# Fitting a minibinder to a DUF4303 domain protein

The surface this binder covers lies mostly near the C-terminal end of its target, a DUF4303 domain-containing protein from Bacillota. It combines a helix bearing greasy, aromatic and charged side chains with a neighboring proline-rich loop. All effects on binding described here, like the structures behind them, are a prediction model's estimates and have not been measured.

Target sequence: MEDFYTEKYLNTLRVGAETESNELFDKSHGFYIAVVQGFFRDYYYTRGSGFSFLLEEKPEYARYFTPWAQVAPTAFPNPAENQIIENYCSGVYLSPKQVVQLLRDLEQMPKVLEDLEGLWRDGQFAVLKKALTAAAELGVGLLEATEVVEPNPISPNESTSYSNLYHCDRDGVYLYMDTVSRQIEDAIRKSEE

Starting binder: SLLEEFKAMKIETPEDVQRLLNLWIVLEFVRAALVPGLSDEEFDEAYDSFSPEMKELYREVMR

A model of the two together, with the target as the first chain:
Amino acid sequence: MEDFYTEKYLNTLRVGAETESNELFDKSHGFYIAVVQGFFRDYYYTRGSGFSFLLEEKPEYARYFTPWAQVAPTAFPNPAENQIIENYCSGVYLSPKQVVQLLRDLEQMPKVLEDLEGLWRDGQFAVLKKALTAAAELGVGLLEATEVVEPNPISPNESTSYSNLYHCDRDGVYLYMDTVSRQIEDAIRKSEE
Amino acid sequence: SLLEEFKAMKIETPEDVQRLLNLWIVLEFVRAALVPGLSDEEFDEAYDSFSPEMKELYREVMR
Repeated sequence: MEDFYTEKYLNTLRVGAETESNELFDKSHGFYIAVVQGFFRDYYYTRGSGFSFLLEEKPEYARYFTPWAQVAPTAFPNPAENQIIENYCSGVYLSPKQVVQLLRDLEQMPKVLEDLEGLWRDGQFAVLKKALTAAAELGVGLLEATEVVEPNPISPNESTSYSNLYHCDRDGVYLYMDTVSRQIEDAIRKSEE
Repeated sequence: SLLEEFKAMKIETPEDVQRLLNLWIVLEFVRAALVPGLSDEEFDEAYDSFSPEMKELYREVMR
């Protein structure tokens, strides 16, 4: 076990060091930081929702996030911004203070609760809150990234997890698999009518 | 259900992690094959690339 993950970890560090900030996805720093952190910390999975989508719909939420220019200093000419790019999110970072503030506002401000529950549907809000709570308890920030875990149902042998999947909290994974299972059952039932 | 049985298991080894990923892939494949659907060629290419374990999981899901 340890040798297998050691090789994946070292390869991830190498690829991250070689990835330029201006590549097509413009999430290279956030993605590789998240993959590296997934070897040391639990991470949480949601599907179809994210802070980048929240920022696109409601820009006032920018106060809870730290721009990538402040997180990844000017060693790169054009550091990624917290934004949605077609088909991909560049990811976001919440500082430890921003994590705590968001948790407080979720308890005290009905609009904040409604907005986040409205975006993280089908039980996913509980997973988000679990992630925020864990970060607050550790006194750390929270990083969002995409494609760290990539099941590929059309090309199954290309399916992978870039990080240590053992550290992926199962609540969000099981919620999504439940959703997929219900969609399969509904599709089969409809075909039999 | 197979998924409920898997949720009850402890994930303790790399083999357990791989089995979780395999079930996840199989479920997404089955959904893709039904909604929106796969051509026969797309289905056969994906299914033929499955490991023996994944083919067993597929049969269990489709029961």

The binder has 63 residues in three helices, with the second supplying most of the interface. Each variant is built on, and compared with, the best design so far, called the template.

1. For the L3R variant, the predicted strength of binding shrinks sharply. Leu3, in the binder's first helix, rests against the target's Met177 and Asp178. Arginine forms a salt bridge with Asp178 and reaches Ser181 but leaves Met177, suggesting that the new charge pair cannot replace the hydrophobic contact.

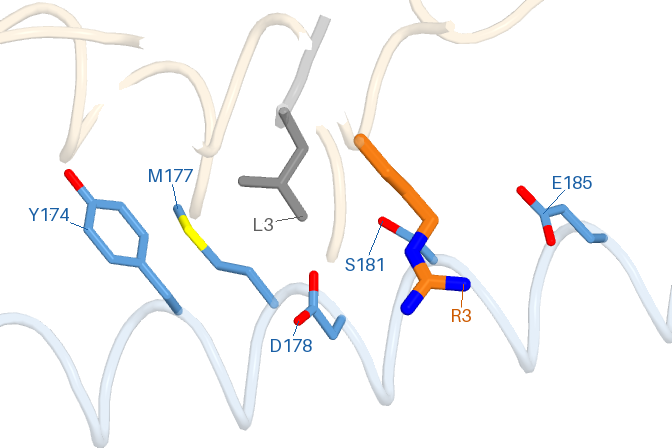
L3R near the target's Met177, Asp178 and Ser181, with the old side chain gray, the new one orange and target residues blue. Only one of the repeated predictions is pictured each time, with dashes for its possible hydrogen bonds; a bond that most other predictions lack is treated as absent in the text.

2. For the K7Y variant, computed affinity relative to the template falls steeply. The binder's Lys7 lies along the target's Tyr174 and pairs with Asp178. Tyrosine keeps the Tyr174 contact and hydrogen-bonds to its backbone, but has no positive charge to offer Asp178, a likely cause of the drop.

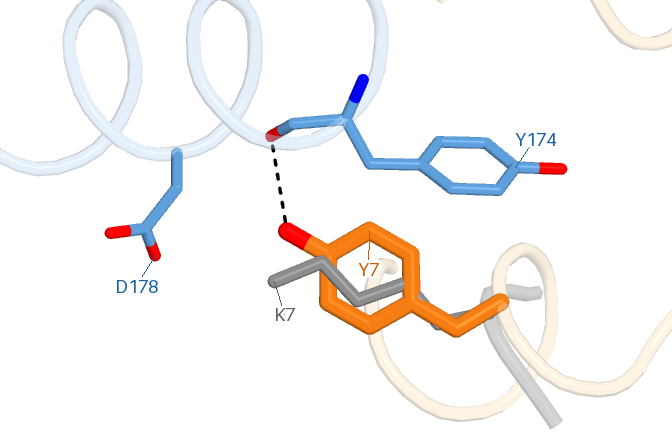
K7Y beside the target's Tyr174 and Asp178.

3. Swapped into the template, F29N, L38V and A46E greatly impair predicted binding. The original residues cover the target's loop at Pro153, Ile154 and Pro156. Smaller or more polar replacements may suit this greasy patch poorly, but the variant cannot be placed reliably, so its contacts are unknown.

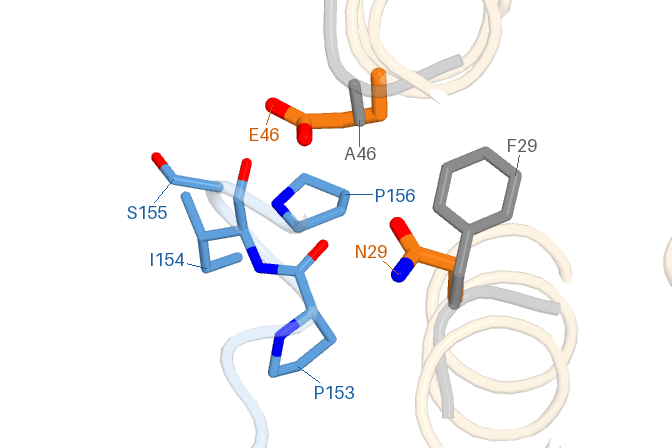
F29N and A46E by the target's Pro153, Ile154 and Pro156.

4. Against the target, the E4H, I25L, E28D variant is predicted to perform worse than the template. Binder position 4 no longer puts a negative charge near the target's Asp178, but Leu25 loses Pro156, and the shorter Asp28 trades a salt bridge with Arg47 for a hydrogen bond to Tyr176. Either loss could contribute.

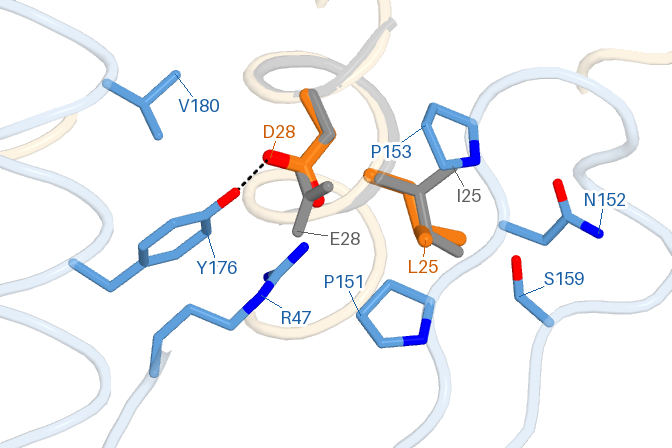
I25L and E28D with the target's Arg47, Pro151, Pro153 and Tyr176.

5. For the F6D, W24M, L34N variant, modelled binding strength drops a long way. In the template, the binder's Trp24 nestles among the target's Tyr45, Val149, Pro151, Val173, Tyr176 and Met177, Leu34 meets Ala187 and Ile188, and Phe6 only grazes Tyr174. All three mutations remove hydrophobic bulk, but with no dependable placement, none can be singled out.

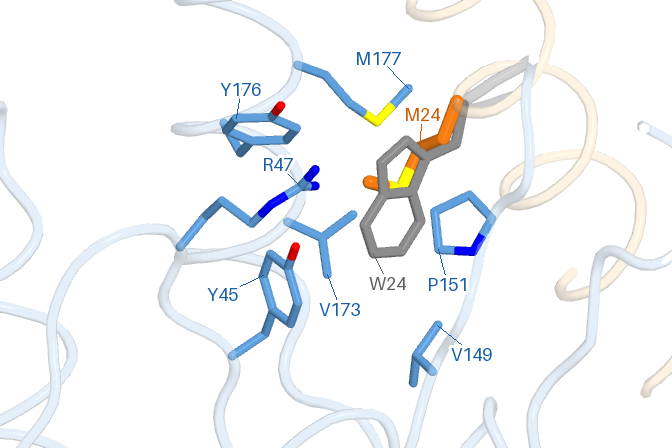
W24M, laid onto the template's pose, among the target's Tyr45, Val149, Pro151, Val173, Tyr176 and Met177.

6. For the K7G, P14D, I25V variant, expected affinity falls far below the template's. The binder's Gly7 gives up the salt bridge to the target's Asp178, Asp14 exchanges contact with Met1 for a backbone hydrogen bond involving Tyr166, and Val25 no longer reaches Ser159. The lost bridge echoes K7Y, though it is not isolated here.

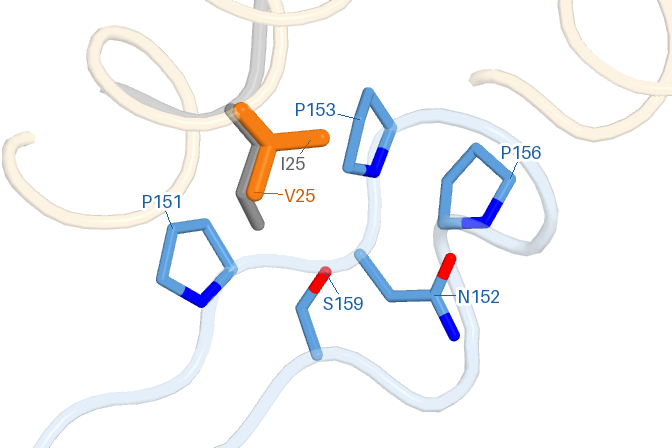
I25V next to the target's Pro151, Pro156 and Ser159.

7. Introduced together, T13V, V17W and E28V severely weaken predicted binding. The binder's Val13 and Trp17 both meet the target's Leu165, while Val28 cannot pair with Arg47. The whole binder shifts, and its Leu3 leaves Met177 and Asp178, so the effect of any one mutation is hard to read.

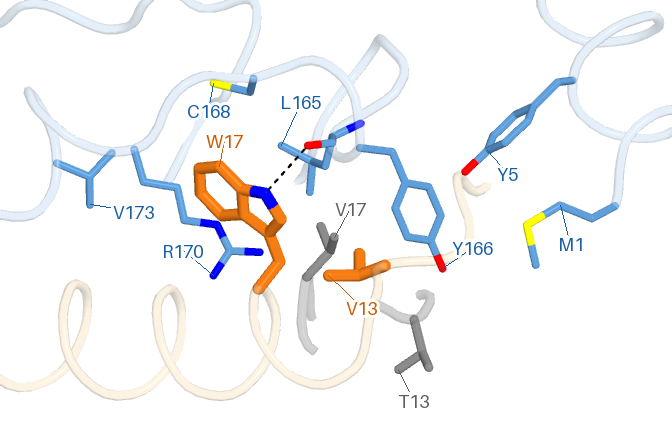
V17W and T13V near the target's Leu165, Tyr166, Cys168 and Arg170.

8. The F6A, V17T, L34M variant is modelled as binding less well than the template. The binder's Ala6 still brushes the target's Tyr174, Thr17 still meets Leu165 and Tyr166, and Met34 still covers Ala187 and Ile188. The contacts do not explain the decline.

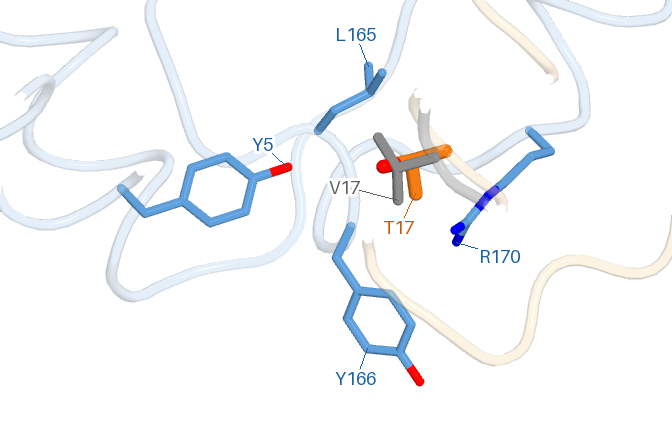
V17T beside the target's Leu165 and Tyr166.

9. For the L27V variant, computed binding strength shrinks dramatically. Leu27, midway along the binder's second helix, spans the target's Met177 and Ile184, whereas the shorter valine reaches only Val180. The binder shifts, and its Leu20 and Trp24 also lose Met177, so leucine's reach probably helps seat the helix.

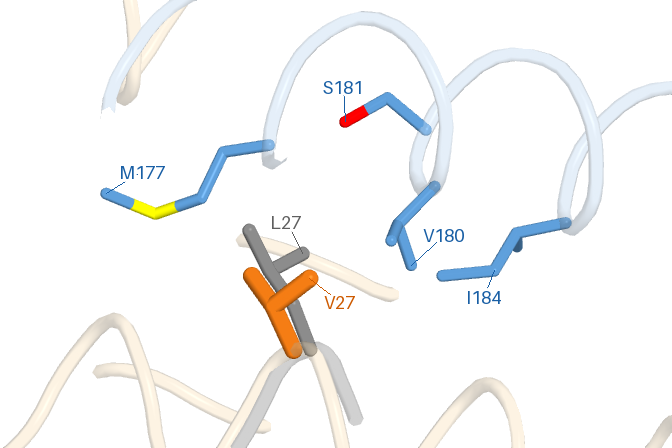
L27V with the target's Met177, Val180 and Ile184.

10. For the L3Y, S49P, F50M variant, predicted affinity sinks far beneath the template's. The mutations replace the binder's leucine on the target's Met177 and its phenylalanine on Pro156, and put a proline, which can disrupt helices, in the third helix. No trustworthy binding arrangement emerges, leaving the cause open.

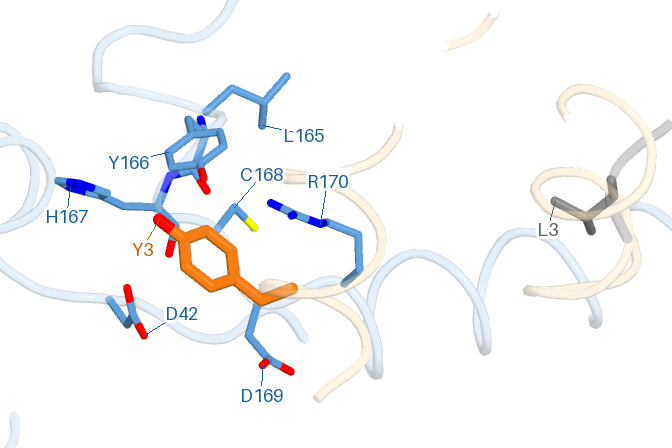
L3Y, laid onto the template's pose, with the target's Leu165, Tyr166 and Arg170.

11. Swapped into the template, R31E badly impairs modelled binding. The binder's Arg31 sits near the target's similarly charged Arg47, but it also hydrogen-bonds to Tyr176 and Gln183 and lies along Val180 and Ile184. Glutamate retains only Val180. Arginine's length and hydrogen bonds apparently outweigh any repulsion.

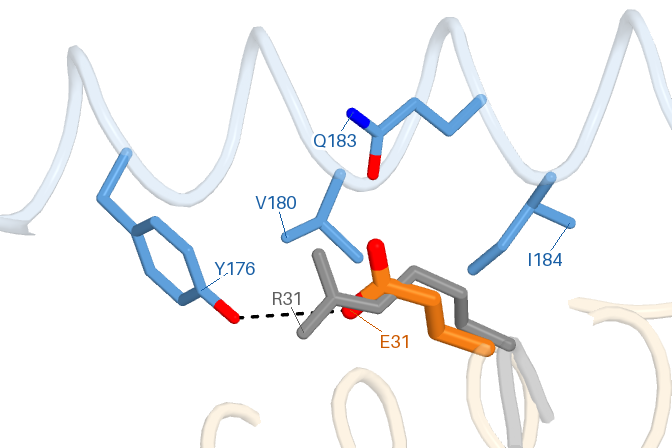
R31E by the target's Tyr176, Val180, Gln183 and Ile184.

12. Against the target, the W24T variant is expected to perform far worse than the template. Tryptophan fills the space between the target's loop and helix, while threonine only skims Val173, Tyr176 and Met177. The binder's Glu28 also loses its bridge to Arg47. The large ring looks like a central anchor.

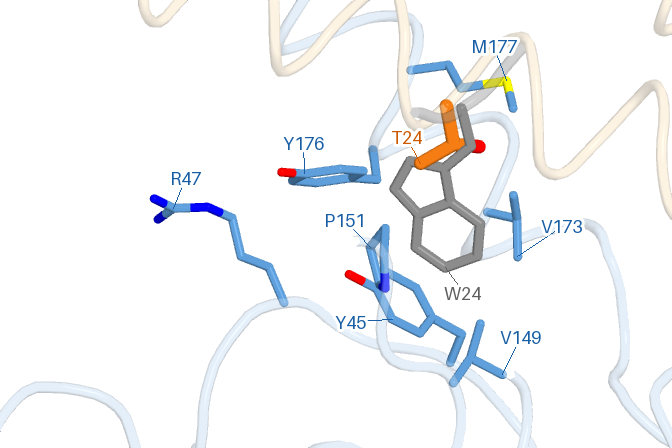
W24T among the target's Tyr45, Val149, Pro151, Val173, Tyr176 and Met177.

13. For the V17W variant, the predicted strength of binding grows. Val17, early in the binder's second helix, touches the target's Leu165 and Tyr166. Tryptophan extends to Cys168 and Arg170 and hydrogen-bonds to the backbone of Leu165, plausibly through its ring NH. This becomes the template, and it suggests that variant 7 suffered from the accompanying mutations or their combination.

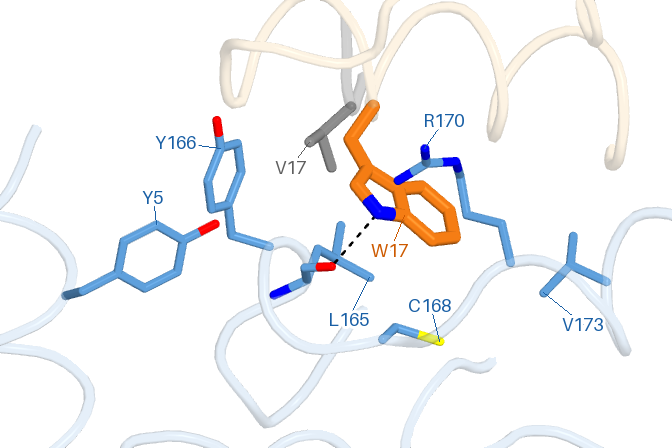
V17W with the target's Leu165, Tyr166, Cys168 and Arg170.

14. For the K7G variant, computed affinity relative to the new template falls sharply. The binder's Gly7 makes a backbone hydrogen bond with the target's Arg170 but loses Tyr174 and Asp178. Every replacement of Lys7 has removed the salt bridge and fared poorly, which points to a role for its charge.

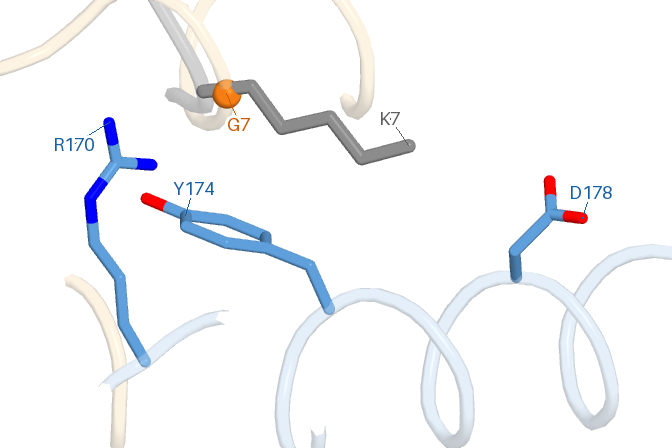
K7G near the target's Arg170, Tyr174 and Asp178.

15. Placed in the template, I11E, L27W and E28Q greatly reduce predicted binding. The binder's Glu11 gains a salt bridge with the target's Arg170, but Trp27 finds no stable partner and Gln28 moves from Arg47 to Val180 and Ile184. The binder shifts, pulling its Trp17 off Leu165 and Cys168. Tryptophan may be too bulky at 27, though it is not tested alone.

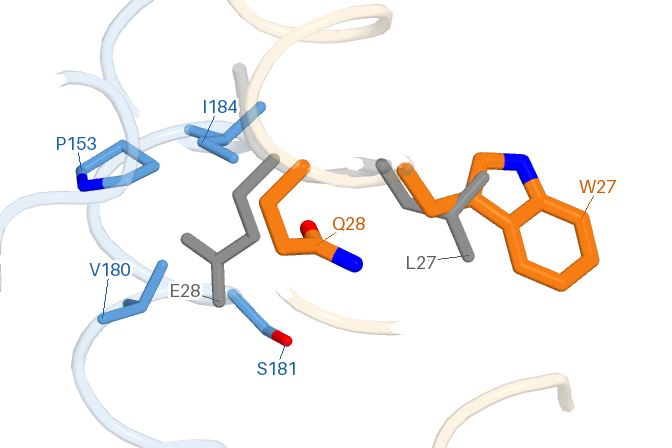
E28Q and L27W, with the old binder laid onto the new pose, by the target's Pro153, Val180 and Ile184.

16. The E12G variant is predicted to perform worse than the template. Glu12, in the loop after the binder's first helix, has a backbone hydrogen bond with the target's Tyr166, which fades to a glancing contact with glycine. A more flexible loop may hold that geometry less well.

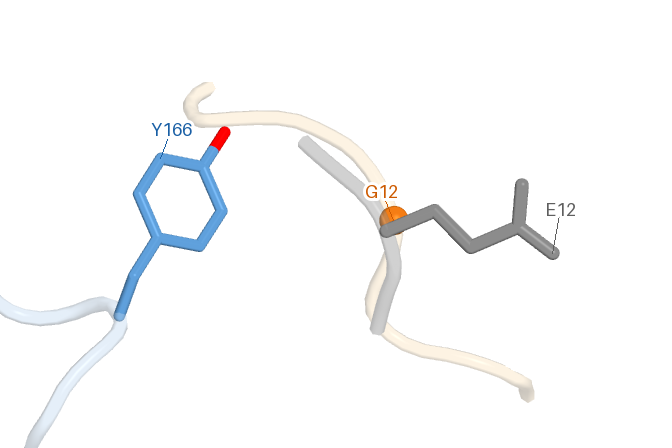
E12G beside the target's Tyr166.

17. For the L21F, L23F, V30I variant, modelled binding strength increases. The binder's Leu21 hardly reaches the target's loop, whereas Phe21 lies against Val149, Glu150, Pro151, Ser159 and Thr160. Phe23 stays on Met177 and Ile30 on Ile184. Position 21 changes most visibly, but the gain belongs to the set, and all three enter the template.

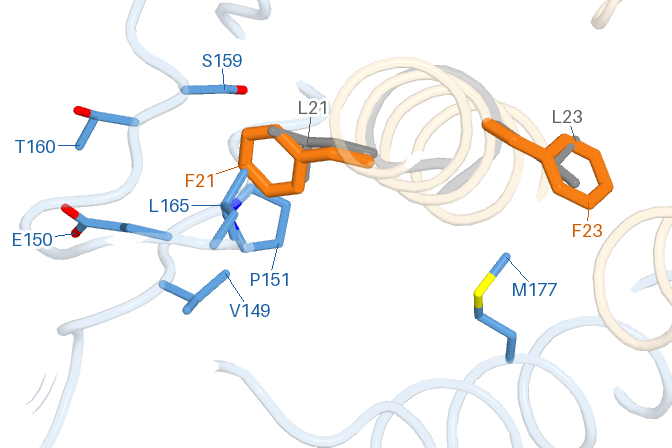
L21F and L23F with the target's Val149, Glu150, Pro151, Ser159, Thr160 and Met177.

18. For the F21Y variant, predicted affinity stays about level with the template's. The binder's Tyr21 covers much the same patch and adds hydrogen bonds to the backbone of the target's Glu150 and Thr160. These may just repay the cost of taking a hydroxyl out of water. The template keeps phenylalanine.

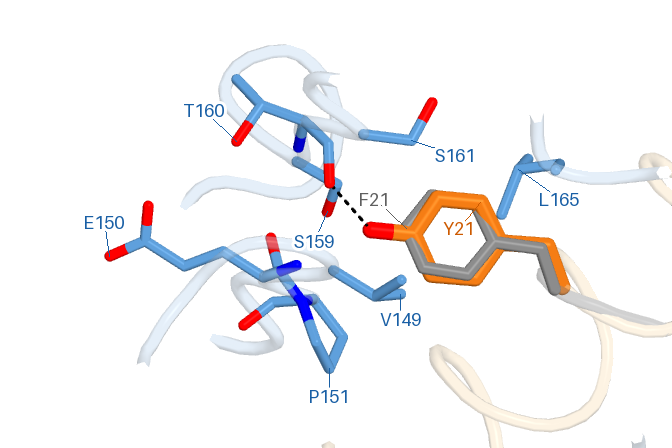
F21Y against the target's Val149, Glu150, Pro151, Ser159 and Thr160.

The best design overall is variant 17, carrying V17W, L21F, L23F and V30I. It is predicted to bind far better than the starting design, with a confidently modelled interface.

Final binder: SLLEEFKAMKIETPEDWQRLFNFWIVLEFIRAALVPGLSDEEFDEAYDSFSPEMKELYREVMR

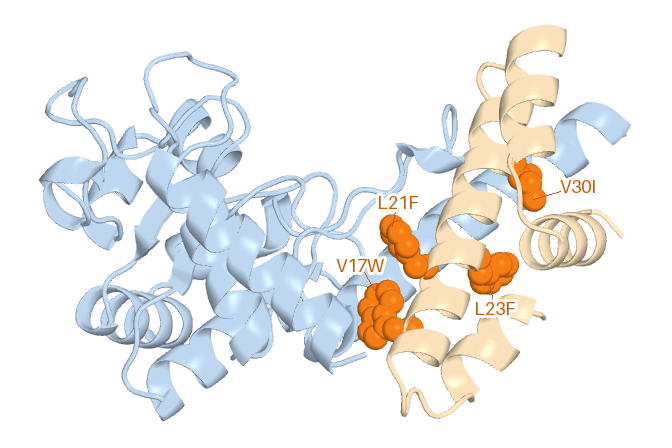
The final complex, with the target pale blue, the binder pale orange and the side chains that differ from the start as orange spheres.

For this target, the predictions favor a binder whose second helix presents large aromatic side chains: Trp24 between the target's loop and helix, Trp17 by Leu165 and Arg170, and phenylalanine or tyrosine at 21 against the loop. They also favor leucine at binder positions 3 and 27, both on the target's Met177, along with Lys7 to pair with Asp178 and Arg31 to hydrogen-bond with Tyr176 and Gln183.

Support is less direct for the binder's Phe23 and Ile30, for Glu28 opposite the target's Arg47, and for its hydrophobic cover over Pro153, Ile154 and Pro156, since these positions change only in groups. The predictions argue against shrinking the binder's anchors at 24 and 27, removing its positive charges at 7 and 31, putting glycine at 12, or giving up the hydrophobic contact at 3 for a salt bridge.